# Fitting a minibinder to the protease Prp

The binding site on the ribosomal processing cysteine protease Prp, from unclassified Candidatus Riflebacteria, posed a mixed chemical problem. Its helices, strands and loops placed nonpolar side chains beside polar groups that are costly to strip of water, and a 93-residue minibinder had to accommodate both.

Target sequence: MIQVDFTDDGNAVCLRVTGHSCLADKGSDIVCSAVSALIQTFAGGVESELQAALSGHLDSGDCNIRVQVDESHKQALRAIFKVFKFGFRKIASSYPEQVKLN

Starting binder: NNFRRSENEDSFFGYANLDPEYVLRGAFLLIKIGAREFPDDPEVQRAARRLRRKLRRIEEEGKKKPISKKKILKVVRKLWLTLADALERRERQ

Co-folded model of the target and the binder:
């Protein structure tokens, strides 16, 4: 089961995605495709659009992305964070045996 | 910046993110989710039509050359800005 965690410690927001699909590791797994697209567009987008400082890692079965922005971008970061929580929430509701949003 | 990607940046989950085609399919899914969640929001519906058209162009180009993840990311960034505004409007109600 894939587990998704969003946290905000006041200084940074964090996205953590851990675990494996119970299945196929080939290109036919739409759940893995959707999760991958959300993760990569989140990381790439906050970096390029908000000049975010990223730390952590993005590896197979273990993704941990910590995002910091300057004060002028914090509202935009929160708005983007809400959109991605919404995206993961919809995937989890559609594939509850594959994805859990904590 | 201490962000590290694996030697193969598409190795997340060991499968789906190795192939830009999966990022493209994920981007189409994001547009579909957004359009379904905001069926009466004209900004979202307009963006969904335009951005789906851009993704189809990227897909067609992929028949001749490798699919550009950068182009897909530009489309998705525009979508999430649109959806962020729509979520804010909903939350004010």
């Amino acid at each position: 089961m894939i587990q998704v965690d969003f946290t905000d410690d006041g200084n940074a927001v964090c996205l953590r995605v851990t675990g494996h699909s119970c299945l196929a590791d080939k290109g036919s797994d739409i759940v893995c495709s959707a999760v991958s697209a959300l993760i990569q567009t989140f990381a790439g987008g906050v970096e390029s659009e908000l000049q975010a400082a990223l730390s952590g890692h993005l590896d197979s079965g273990d993704c941990n992305i910590r995002v910091q922005v300057d004060e002028s971008h914090k509202q935009a970061l929160r708005a983007i964070f809400k959109v991605f929580k919404f995206g993961f929430r919809k995937i989890a509701s559609s594939y509850p045996e594959q994805v859990k949003l904590n | 910046n201490n962000f590290r990607r694996s030697e193969n940046e598409d190795s997340f989950f060991g499968y789906a993110n190795l192939d830009p085609e999966y990022v493209l399919r994920g981007a189409f899914l994001l547009i579909k989710i957004g359009a379904r969640e905001f069926p009466d929001d004209p900004e979202v519906q307009r963006a969904a039509r335009r951005l789906r058209r851009k993704l189809r162009r990227i897909e067609e180009e992929g028949k001749k050359k490798p699919i550009s993840k950068k182009k897909i990311l530009k489309v998705v960034r525009k979508l999430w800005l649109t959806l962020a505004d729509a979520l804010e409007r909903r939350e004010r109600q």

All structures were computer models, and the effects on binding were predicted from them rather than measured. Each variant was made from the baseline, the best design up to that point, and its changes were kept only if it ranked higher.

## The binder's loop and strand

Scoring Y15F suggested essentially unchanged binding, and the starting design remained the baseline. Tyr15 in the binder's loop had touched target Cys32 and hydrogen-bonded to the backbone of target Ser21. Phenylalanine, lacking the hydroxyl, found no lasting partner, so those contacts apparently contributed little in this design.

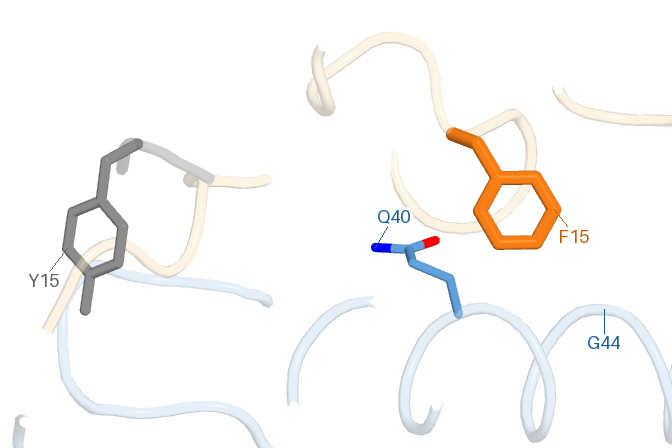
Y15F near target Gln40 and Gly44, with the old binder laid onto the new pose; close-ups show old side chains in gray, new ones in orange and target residues in blue. Here and below, any dashes link polar atoms that lie close in one sampled model; the text goes by what most predictions agree on, which may be fewer bonds.

Calculations indicated that F3I with G26L disfavored complex formation. Binder Phe3 had lain against target residues Leu54 through Leu58 and Ile65, while Gly26 in binder helix 1 had grazed target Ser33 and Ala34. The variant could not be placed reliably, leaving both loss of the aromatic ring and crowding by leucine as possible causes.

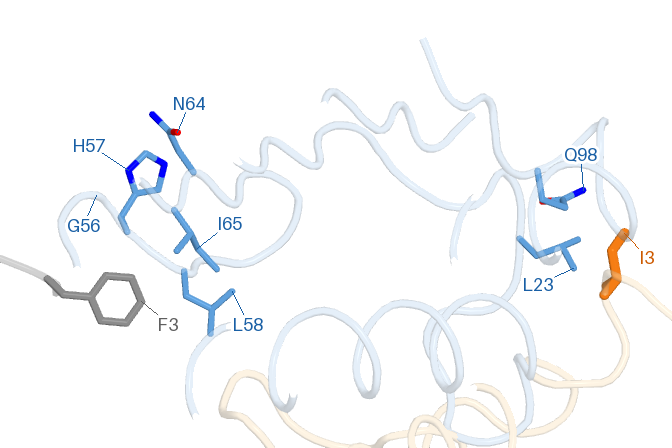
F3I overlaid on the earlier pose, near target Gly56, His57, Leu58 and Ile65.

## The helical face and neighboring loop

The interface with G26A and E88L was predicted to be far better, and this variant became the baseline. Ala26 rested a methyl group on target Ser33 and Ala34. In binder helix 3, Glu88 had lacked a steady partner, whereas Leu88 met target Gln75, Ala76 and Ala79. Elsewhere, binder Arg4 gained a salt bridge to target Asp59. Both changes plausibly buried more nonpolar surface, but their contributions were not separated.

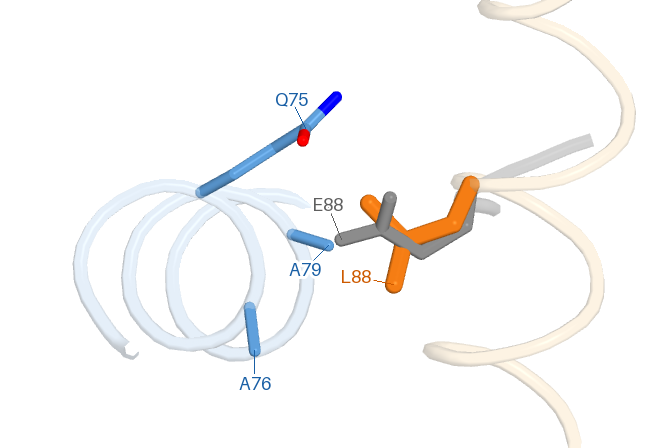
E88L beside target Gln75, Ala76 and Ala79, with the old binder laid onto the new pose.

For F13L with V76F, the computed verdict was strongly detrimental. Binder Phe13 had reached from the loop to target Val17, Thr18, Ile39 and Gly61, and Val76 in helix 3 had touched target Thr41. No dependable arrangement emerged to show whether the smaller loop residue or the larger helical one was responsible.

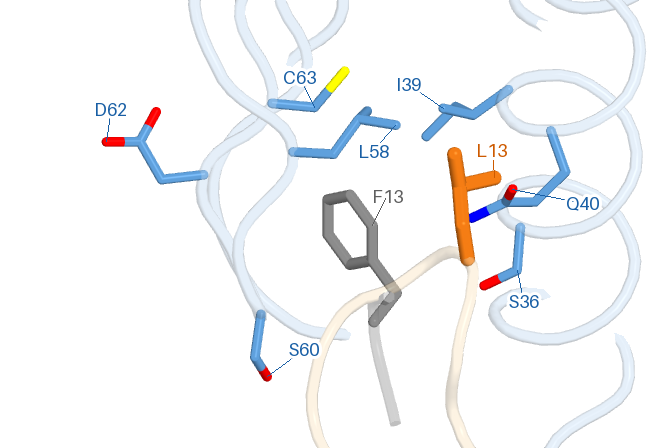
F13L overlaid on the earlier pose, near target Ser36, Ile39, Leu58 and Cys63.

Scoring W80F suggested poorer binding. Phenylalanine in helix 3 reached the same target residues as tryptophan: Leu38, Val83, Phe84 and Gly87. Although binder Arg77 gained a hydrogen bond to target Ser48, binder Leu30 and Leu81 lost contact with target Ala34 and Gly45, respectively. The larger indole probably filled this nonpolar patch more completely.

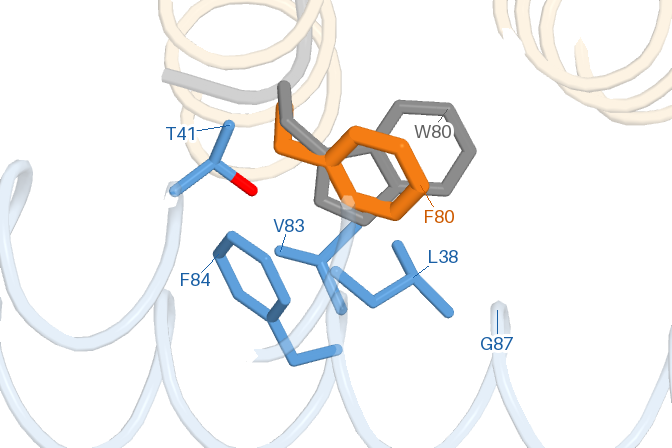
W80F among target Leu38, Thr41, Val83, Phe84 and Gly87.

In the calculations, L30M with I33E strongly disfavored the complex. Within helix 1, Met30 retained leucine's contacts with target Ala34 and Leu38. Ile33, however, had leaned on target Phe86 and Lys90, and Glu33 only brushed the lysine. A carboxylate may have been a poor substitute for hydrocarbon even beside a positive charge, though neither change was tested alone.

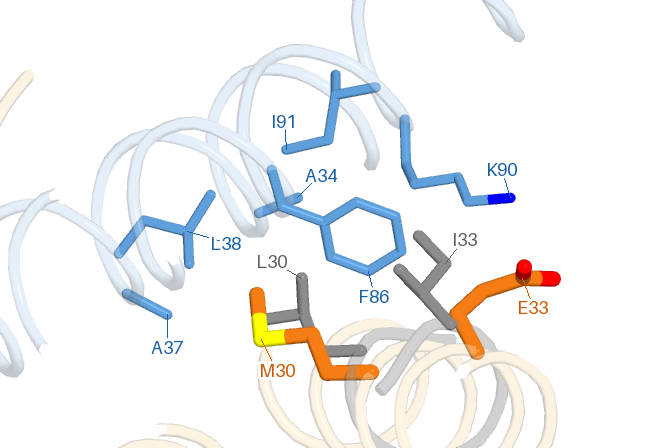
L30M and I33E near target Ala34, Leu38, Phe86 and Lys90.

With F3H and L87K, the modelled interface was far worse than the baseline's. Phe3 had covered the target strand around His57, and Leu87 in helix 3 had met target Ala79 and Lys82. Both replacements were more polar and presumably harder to bury, but the variant's position was too uncertain to confirm this.

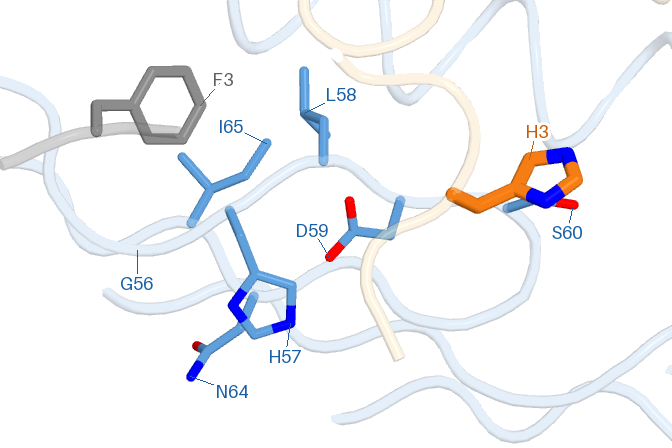
F3H overlaid on the earlier pose, near target Gly56, His57, Leu58 and Ile65.

R77M was predicted to be beneficial and joined the baseline. Arg77 in helix 3 had contacted target Thr41 and Gly44; methionine kept both and added Gly45, while binder Leu73 gained contact with target Thr41. Glycines leave a helix surface shallow, and a flexible, uncharged side chain could probably settle there at less cost than arginine.

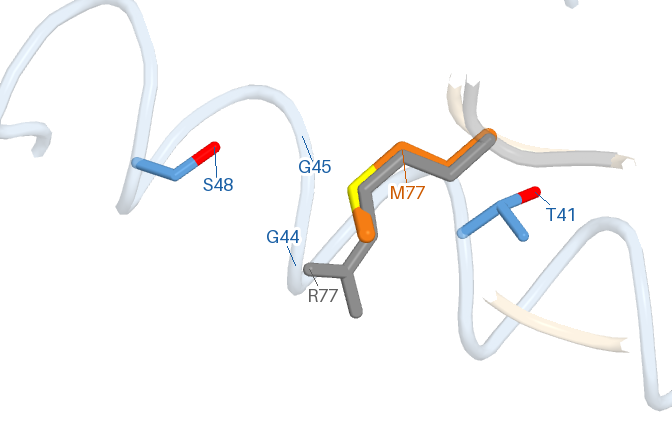
R77M beside target Thr41, Gly44, Gly45 and Ser48.

Scoring A84L pointed to much poorer predicted binding. Ala84 in helix 3 had fitted against target Ala79 and Ile80, but leucine retained only Ala79. Binder Leu81 also lost target Ile80, and binder Asn2 lost a backbone hydrogen bond to target Gly56. The extra bulk may have wedged the surfaces apart.

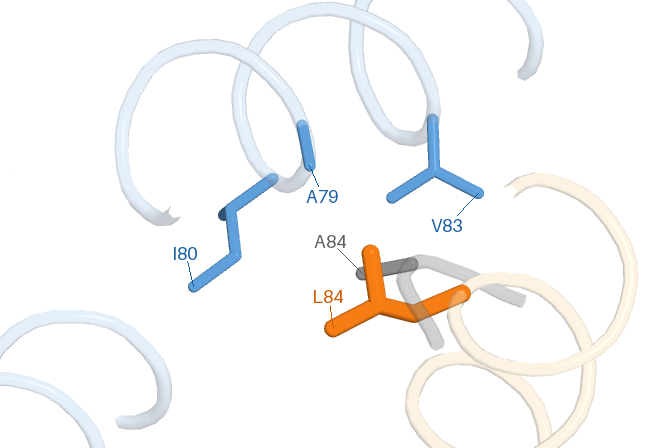
A84L beside target Ala79, Ile80 and Val83.

## The strand, loop and start of helix 1

Calculations indicated that N8D with R25K strongly disfavored association. Neither residue at binder loop position 8 held a target contact, and lysine at position 25 skimmed target Ile30 just as arginine had. The contacts did not explain this result.

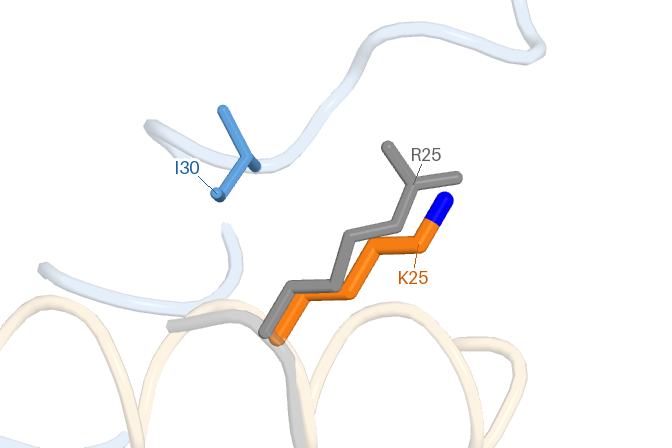
R25K beside target Ile30.

The interface with S6E and F12T was computed to be better, and both changes were carried forward. On the strand, Glu6 lightly touched target Leu58, where serine had made no stable contact. In the loop, Phe12 had contacted target Ile39, Leu58, Ser60, Gly61 and Cys63; threonine instead met target Cys32 and hydrogen-bonded to His20. The backbone of binder Asp10 also gained a hydrogen bond to target Ser60. The loop seemed to have found a more polar fit, although credit belonged to the pair.

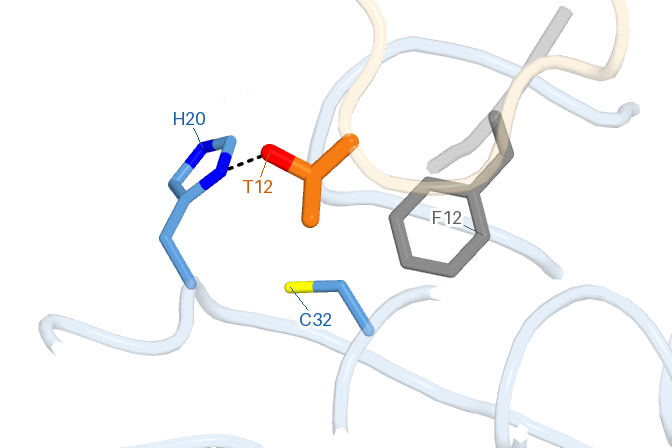
F12T near target His20 and Cys32, with the old binder laid onto the new pose.

## Helices 1 and 3

The predicted verdict on A26H with V76Y was strongly detrimental. Ala26 had sat against target Ser33 and Ala34, and Val76 against target Thr41. The variant had no trustworthy placement, echoing the earlier pairs containing Leu26 or Phe76. Limited room at one or both positions was a reasonable inference.

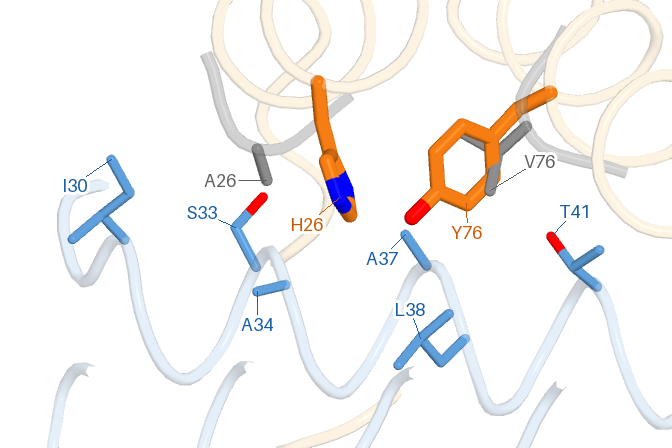
A26H and V76Y near target Ser33, Ala34, Ala37 and Thr41.

Scoring A84V with L87Y suggested poorer binding. Val84 added target Val83 to alanine's partners, and Tyr87 kept leucine's contacts while hydrogen-bonding to target Lys82. Yet binder Met77 and Leu81 both lost target Gly45, and binder Trp80 lost target Gly87. The local gains may have cost helix 3 its close fit farther along.

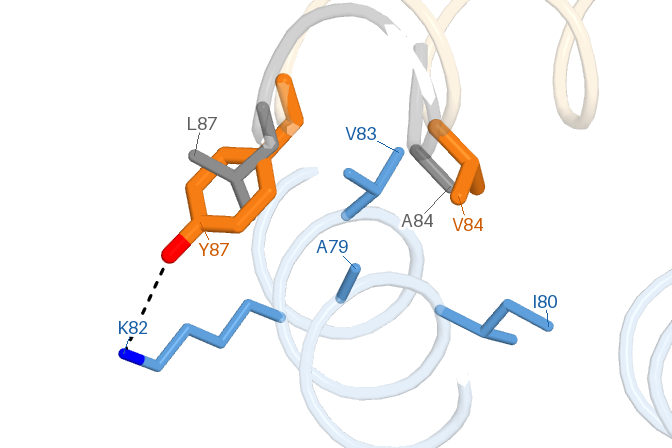
A84V and L87Y beside target Ala79, Ile80, Lys82 and Val83.

By calculation, L30I strongly disfavored complex formation. Leu30 had bridged target Leu38 and Ile91, whereas isoleucine reached only Leu38, and binder Tyr22 and Leu81 also lost contacts. Because these side chains are isomers, shape was the likely cause: isoleucine branches closer to the backbone.

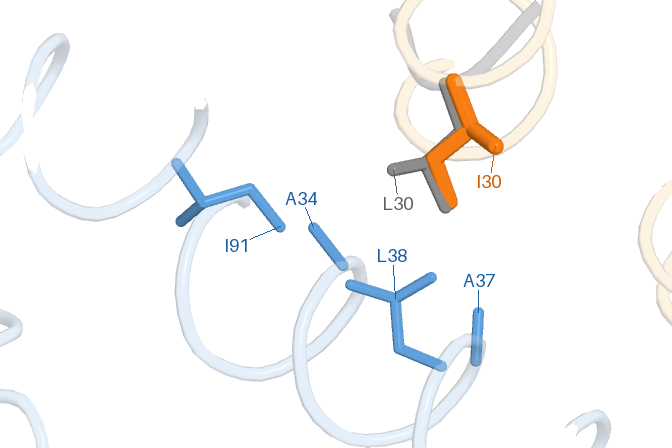
L30I among target Ala34, Ala37, Leu38 and Ile91.

The predicted interface for E37M was about equal to the baseline's, so Glu37 stayed. Methionine at this helix 1 position kept target Phe86 and added Val83, but binder Phe13 lost a backbone hydrogen bond to target Ser36. Gains and losses may have cancelled.

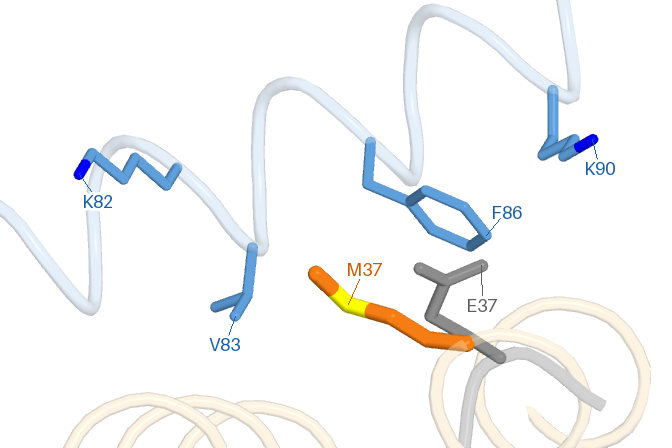
E37M near target Lys82, Val83, Phe86 and Lys90.

## The loop and the nonpolar patch

S11G with W80I was computed to be strongly detrimental. Ser11 had hydrogen-bonded to the backbone of target Ser60, a contact that disappeared with glycine. Ile80 in the binder kept target Val83 and Phe84 but lost Leu38 and Gly87. A looser loop and an underfilled patch could each have contributed.

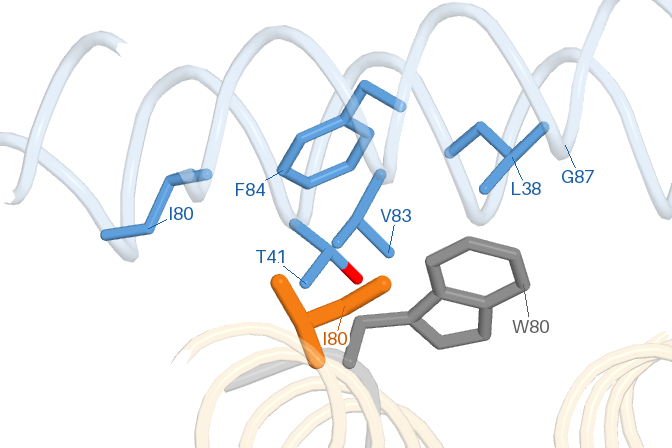
W80I among target Leu38, Val83, Phe84 and Gly87.

Scoring Y15F on this baseline suggested much poorer binding. Tyr15 now lay against target Gln40, and phenylalanine touched both Gln40 and Ser36. However, binder Asn2 lost its backbone hydrogen bond to target Gly56, and binder Thr12 lost target Cys32. The local contacts did not explain the penalty; a change that had once been neutral perhaps mattered because the loop now sat differently.

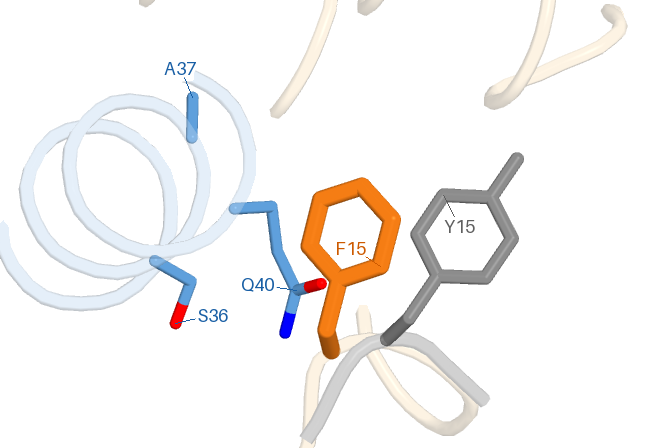
Y15F near target Ser36, Ala37 and Gln40.

## The whole interface

The best design carried S6E, F12T, G26A, R77M and E88L. It ranked far above the start, and its interface was predicted with confidence.

Final binder: NNFRREENEDSTFGYANLDPEYVLRAAFLLIKIGAREFPDDPEVQRAARRLRRKLRRIEEEGKKKPISKKKILKVVMKLWLTLADALLRRERQ

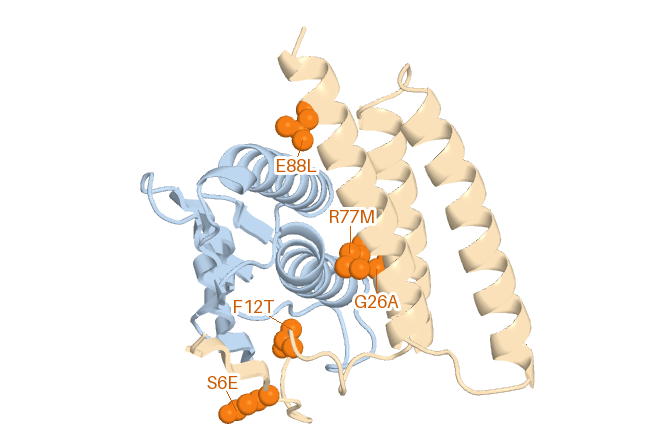
The final complex, with the target pale blue, the binder pale orange and side chains that differ from the start as orange spheres.

Against the target's helices, the predictions favored a nonpolar binder face with carefully matched shapes. Single changes supported a large aromatic Trp80 against target Leu38, Val83 and Phe84, a flexible Met77 over target Gly44 and Gly45, a small Ala84, and leucine over isoleucine at position 30. Paired changes gave less direct support to compact Ala26 and Val76 and to nonpolar Ile33, Leu87 and Leu88.

Along the binder's strand and loop, the favored design kept aromatic Phe3 and Phe13, the hydroxyl of Tyr15, and backbone pairing with target Gly56 and Leu58. Small polar Ser11 and Thr12 supplied hydrogen bonds to target Ser60 and His20.

The predictions argued against bulk at binder positions 26, 76 and 84, smaller residues at 80 and, more tentatively, charge at 33 or 87. They also warned against gaining a local contact at the expense of the fit elsewhere, and against assuming that a change tolerated in one design would be tolerated in the next.